Mutational analysis of a minibinder against a bacterial protein

The target is a bacterial pyridoxamine 5'-phosphate oxidase N-terminal domain-containing protein.

Target sequence: MDKLTTKLLTHQNECTISWITRDGSPASTVVSFIWEDGAIWMTALSASARVGAIRRDPRISVVVSGKGCKVGDTRCVSMRGRCEILDSAEIRDWFFPRFSRKVLHKSRMGASMMAKAMNSPGNLVLKFTPEKTIPYDARRAMQVANFLP

Starting minibinder sequence: DEDEENAEILAELEAMEDMSPEELEAHVEKILEDNGVSGEAAEQFRQIRQKFIAFVMREGGFEEIVEILTN

A model of the two together, with the target as the first chain:
């Protein structure tokens, strides 16, 4: 994993996740995430459309943008890979404190409240393992394009 | 450090103890703004906030929430 990708995953708090619907069309949403153990970890309600889709076909795409992040707003990283759905109490006990501290990093009370309230069986844990990672920088791409006749 | 984290949680809760429900709602929105939270996580926190405010306004609710958040 290169340094740019690591910086984005460390500093950015939200990503776009895309999954495969029943008719093969892509669908997407924005979620909060943590980067741990070489994976992007997220949560989803058990009844959500993306959970059903991932159970059918675990292939998803994840994009992490540099918008609002000191890495720079022209940068993003696109990842393709497979997502596991995990629902054990052990995984939730590990995930939700870490997730909540990243999301509410400026309020220890807020993070504790979120972690305790969200730690329930209806909130599944998603583990996305990247298999292909493609960085992009619009500033560099535009520099190249603007020099061509 | 758990003792320092619990002390900070207690300090935040004590600062909120005298707030009106309107002040508590504004305070929670400020937490979301300061942390840059949006989307599903923001809505989840807002729903937790509604239960939190109702709980704190009950007799003895403050002491109960302190126990929940520090354990």

Every structure and every verdict on binding here comes from computation rather than measurement.

The first candidate makes the binder mutations E5D/L13T/I68L in the starting design, the initial baseline. E5 and L13, in helix 1, rest against target R108 and M109 respectively, while I68 in helix 4 grazes target K116. The variant is predicted to bind less strongly than the baseline and is dropped. It cannot be placed reliably on the target, so its contacts offer no explanation.

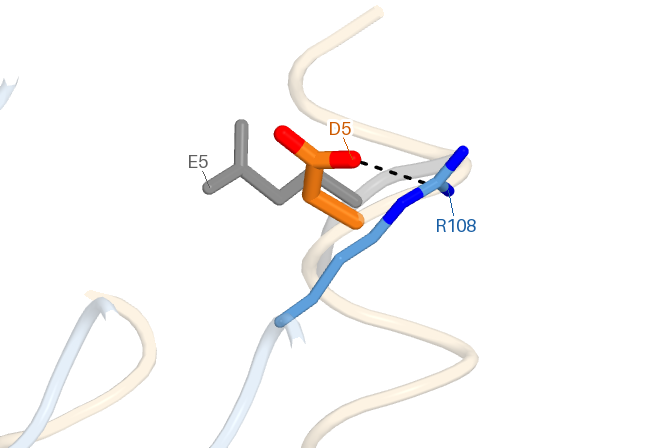
E5D beside target R108, with the old side chain gray, the new one orange and the target blue. These views use one predicted model apiece and draw its polar contacts as dashes; some don't hold up in repeat predictions, and the text doesn't count them.

In E5D/E12M/E40D, E5D recurs alongside changes to E12, which hydrogen-bonds to target S107 and the M109 backbone, and to E40 in helix 3, which forms a salt bridge with target R50. Under these mutations, predicted binding is far worse. No dependable pose emerges. Methionine cannot replace the carboxylate's hydrogen bonds, and aspartate may fall short of the arginine.

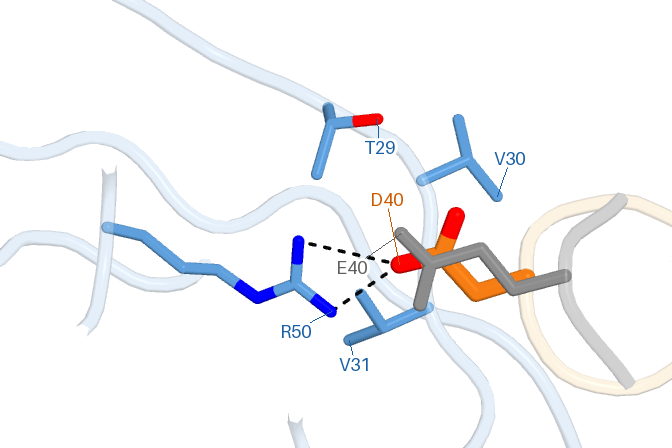
E40D with target T29, V30, V31 and R50.

G39K/F45I alters a loop glycine that brushes target E14 and a helix 3 phenylalanine nestled against target L104, G110, M113 and M114. Against the baseline, it likely ties on binding, and it is not adopted. K39 makes no lasting contact, and I45 only skims target M114. The binder shifts, losing its salt bridges from E8 to target R108 and from E40 to target R50, but new contacts with target L104, E14 and V30 may compensate.

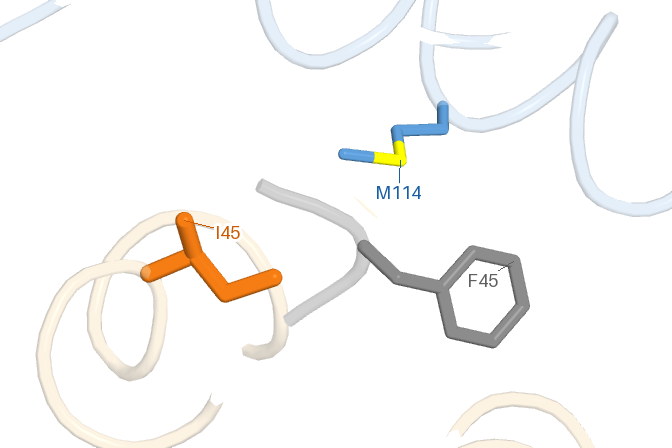
F45I near target M114, with the old binder laid onto the new pose.

E12R/N35Y/N71D changes E12 and two other hydrogen-bonding residues. N35 in helix 2 lies against target L104 and K106 and bonds to the backbone of target H105 and K106, while the backbone of terminal N71 bonds to target K116. If tested, this candidate should come out far behind the baseline. Its placement is uncertain; charge reversal at 12 and bulk at 35 could each disrupt bonding around the target's H105–S107 loop.

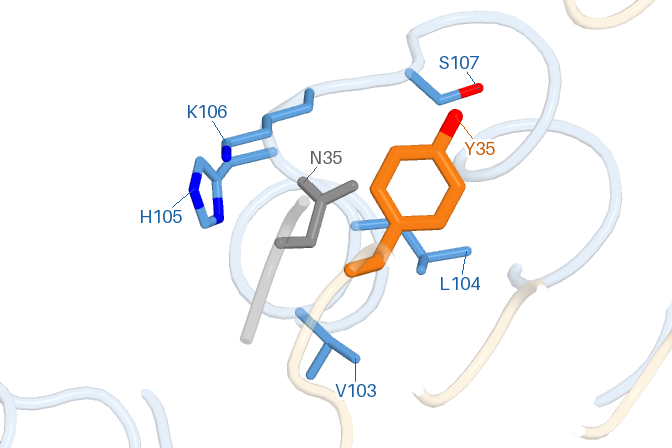
N35Y beside target residues V103 to S107.

E40D/Q44E changes the helix 3 residues that meet target R50 and M118 respectively. The variant is expected to bind far less strongly than the baseline. Modelling finds no convincing arrangement, perhaps because one acid is shortened and another is introduced beside a nonpolar methionine.

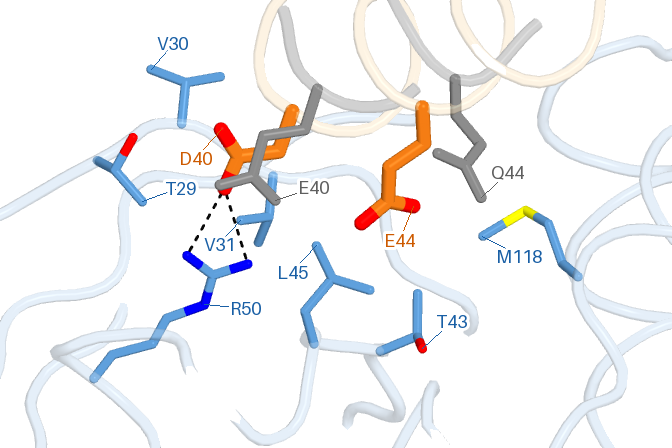
E40D and Q44E among target residues including V30, R50 and M118.

S38T/N71S replaces the loop serine that hydrogen-bonds to target E14 and the terminal residue that bonds to target K116. With this pair, computed binding is better, and the candidate becomes the baseline. Both hydrogen bonds persist, so the contacts do not explain the gain, although branched threonine may steady the loop.

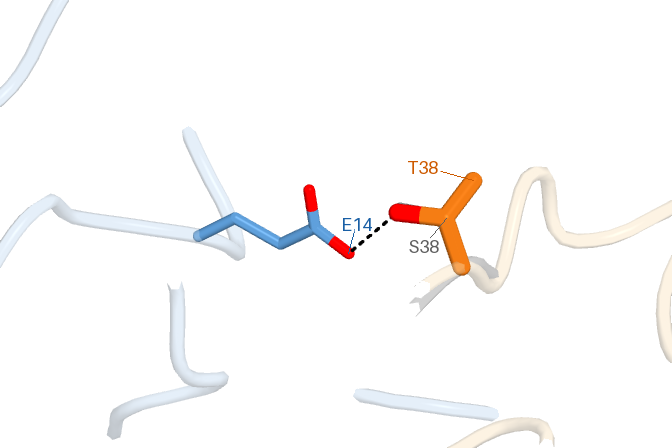
S38T next to target E14.

L13I/F45Y/S71D acts on the new baseline at L13, beside target M109, at F45, against target L104, G110, M113 and M114, and at S71, bonded to target K116. It likely loses to the baseline on binding. I13 and D71 retain their contacts, but Y45 no longer engages target M113 or M114, and binder L69 leaves target M109. The added hydroxyl may be a poor match for this nonpolar patch.

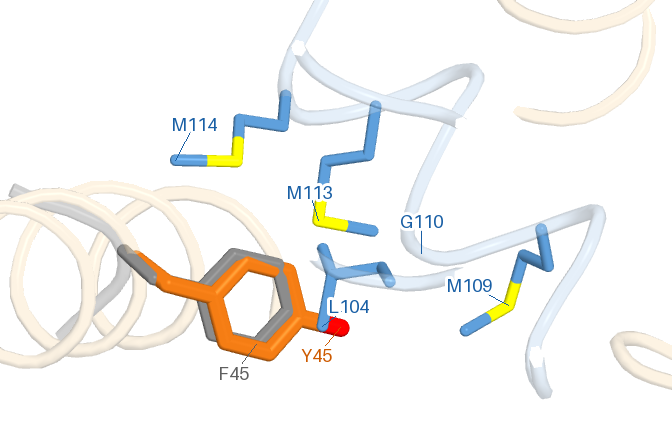
F45Y with target L104, M109, G110, M113 and M114.

I9T/F45S/I48V alters F45 again, together with I9, which leans on target R108 and M109, and I48, which covers target M113 and A117. In a test, it should trail the baseline by a wide margin. No trustworthy pose is found, plausibly because all three mutations remove hydrophobic surface facing the target's methionine-rich helix.

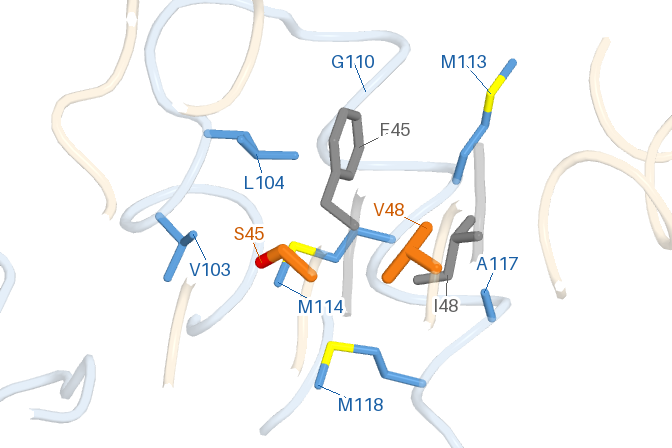
I48V and F45S with target residues including L104, M113, M114 and A117.

E5P/D34W/S71D replaces E5, now salt-bridged to target R101 and R108, and D34 and S71, whose backbones bond to target K106 and K116 respectively. The variant is predicted to bind much more weakly than the baseline. Its pose is unresolved. Proline removes the charge that suits the arginines and may distort helix 1, though the other mutations could contribute.

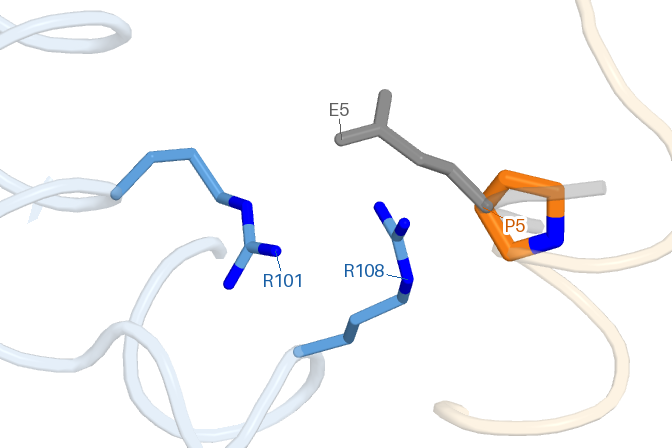
E5P beside target R101 and R108.

E8K/E12M/A41E changes E8, salt-bridged to target R108, E12, hydrogen-bonded to target S107, and A41, in faint contact with target S32, V103 and M114. Under this combination, modelled binding is far worse. The binder finds no clear position; lysine may repel the arginine, methionine forfeits a polar bond, and glutamate may crowd a largely nonpolar site.

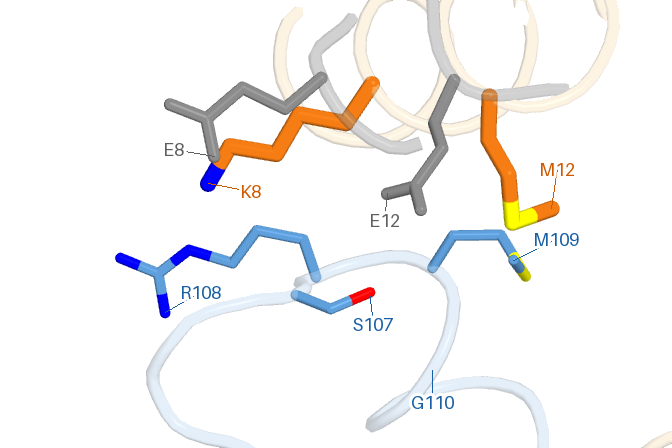
E12M and E8K beside target S107 to G110, with the variant laid onto the earlier design's pose.

E5D/P21A/V28F combines a change to the acid facing target R101 and R108 with two helix 2 positions that lack stable target contacts. Against the baseline, it likely wins on binding by a large margin, and all three mutations are carried forward. D5 keeps both salt bridges, A21 remains uninvolved, and F28 now reaches target M109 and M113. Contact with target M114 passes from binder F45 to I48. An aromatic ring against flexible methionines is the most plausible source of the gain, although no candidate isolates it.

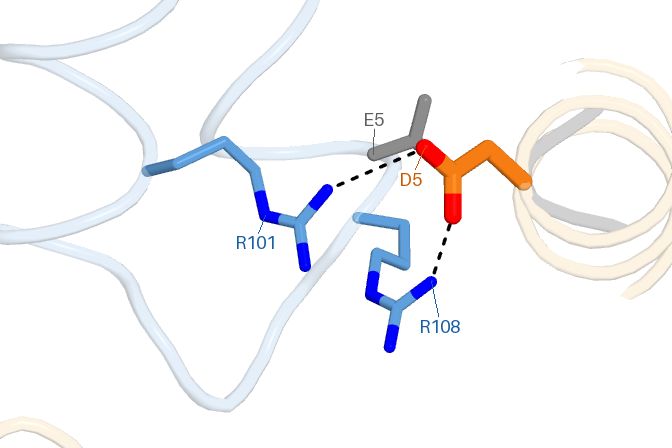
E5D with target R101 and R108.

D34Y/V37R/S71E changes the residues whose backbones bond to target K106 and K116, along with loop residue V37, which sits against target V103. If tested, it should fall far behind the baseline. Y34 lies against target K106, and R37 reaches target N13 and bonds to the V103 backbone. However, the backbone bonds from 34 and 71 disappear, as does the bond from T38 to target E14, and these losses probably outweigh the additions.

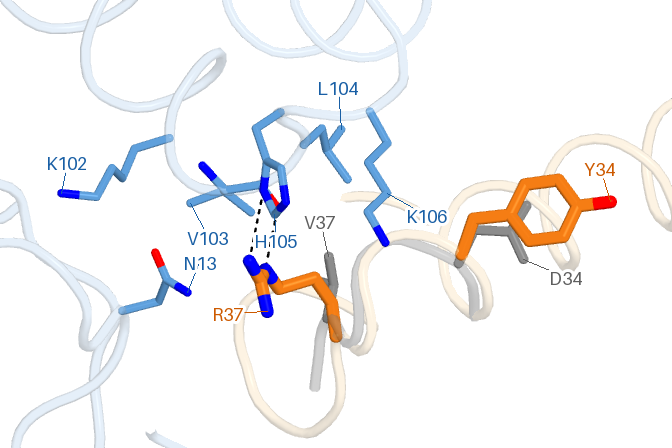
V37R and D34Y with target N13 and K102 to K106.

I9L/Q44L/L69W alters I9, on target R108 and M109, Q44, on target M118, and L69 in helix 4, which contacts target M109, S112 and M113. The variant is expected to bind far less strongly than the baseline. There is no reliable pose to inspect, but tryptophan may be too large for the space that leucine fills.

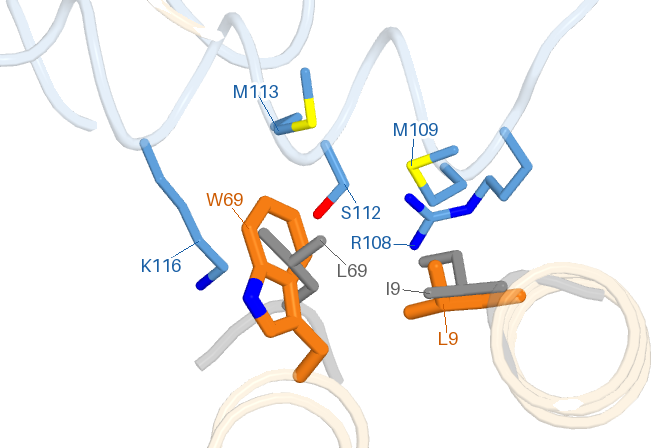
L69W and I9L with target R108, M109, S112, M113 and K116.

E8A/V37T/Q44N replaces partners of target R108, V103 and M118 respectively. With these mutations, predicted binding is worse. A8 and N44 still touch their partners, but the salt bridge at 8 is gone, and T37 trades nonpolar contact with target V103 for a bond to its backbone. Either change could account for the decline.

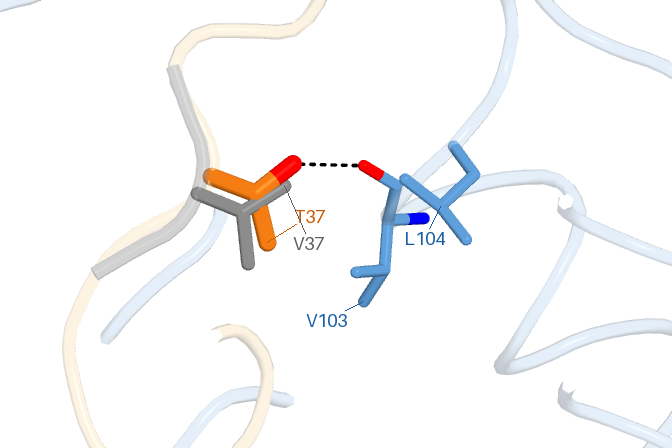
V37T beside target V103 and L104.

F28Y/E40D modifies the ring lying on target M109 and M113 and the acid paired with target R50. Compared with the baseline, it likely loses heavily on binding. No credible pose results. The hydroxyl may be unwelcome among methionines, but every candidate carrying E40D fares far worse, so tyrosine cannot be singled out.

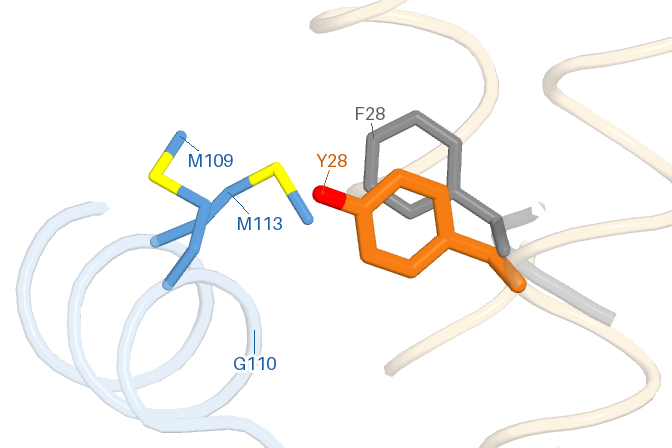
F28Y with target M109, G110 and M113.

E8D/L13F/E40F changes the glutamates paired with target R108 and R50 and the leucine on target M109. Put to a test, it should finish far behind the baseline. D8 and F13 stay in contact, and F40 meets target V30 and bonds through its backbone to target E14. Both salt bridges are lost, however, along with the hydrogen bond from binder T38, which together may explain the drop.

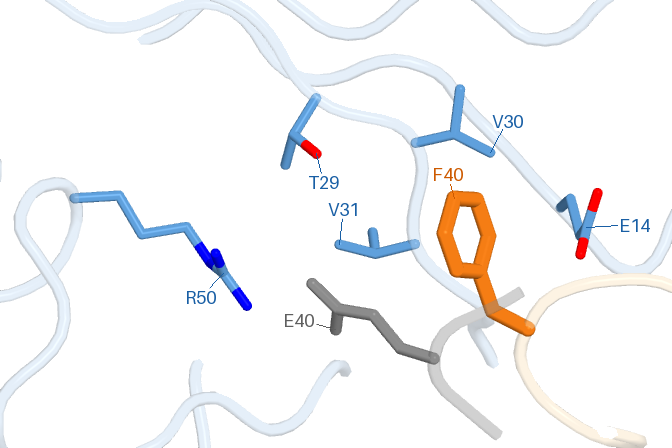
E40F with target E14, T29, V30, V31 and R50.

D1S/M16I/F55V changes M16, a helix 1 residue resting on target M109, and two residues without persistent target contacts. The variant is predicted to bind more strongly than the baseline and replaces it. I16 keeps its contact, while S1 and V55 stay out of the interface. Binder E12 gains bonds to the backbone of target R108 and M109, although I48 leaves target M114 and L69 leaves target M109. Helix 1 may be better seated, but no single mutation can take the credit.

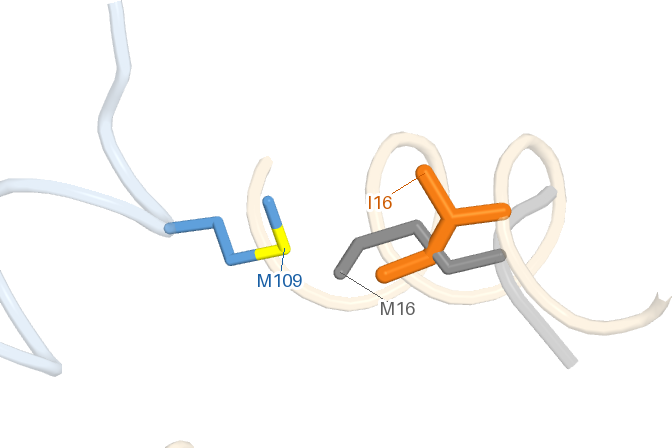
M16I against target M109.

The best design overall carries D1S/E5D/M16I/P21A/V28F/S38T/F55V/N71S. Its interface is modelled with confidence, and its predicted binding is far better than that of the starting design.

Final sequence: SEDEDNAEILAELEAIEDMSAEELEAHFEKILEDNGVTGEAAEQFRQIRQKFIAVVMREGGFEEIVEILTS

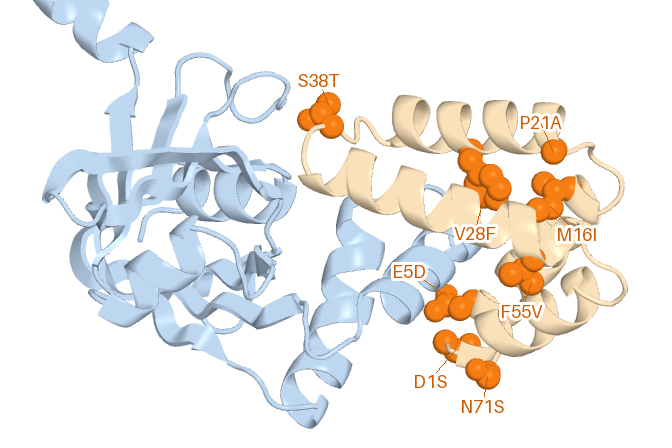
The final complex, with the target pale blue, the binder pale orange and side chains that differ from the start as orange spheres.

The predictions favor a hydrophobic binder face over target M109, M113 and their neighbors, with aliphatic residues at I9, L13, I16, I48 and L69 and plain aromatic rings at F28, F45 and F52. Around it, they favor acids facing the target's arginines: D5 toward R101 and R108, E8 toward R108, and E40 toward R50. Binder E12 and N35 supply hydrogen bonds along target H105 to M109, V37 covers target V103, T38 bonds to target E14, and Q44 lies on target M118.

Because mutations always arrive in groups, the cautions are inferences. The predictions disfavor replacing glutamate at binder positions 8, 12 or 40, replacing Q44, adding hydroxyls at 28 or 45, placing large aromatics at 34, 35 or 69, and ending the chain with an acidic residue. What they favor most is added nonpolar coverage of the target's methionines that leaves the surrounding salt bridges and hydrogen bonds intact.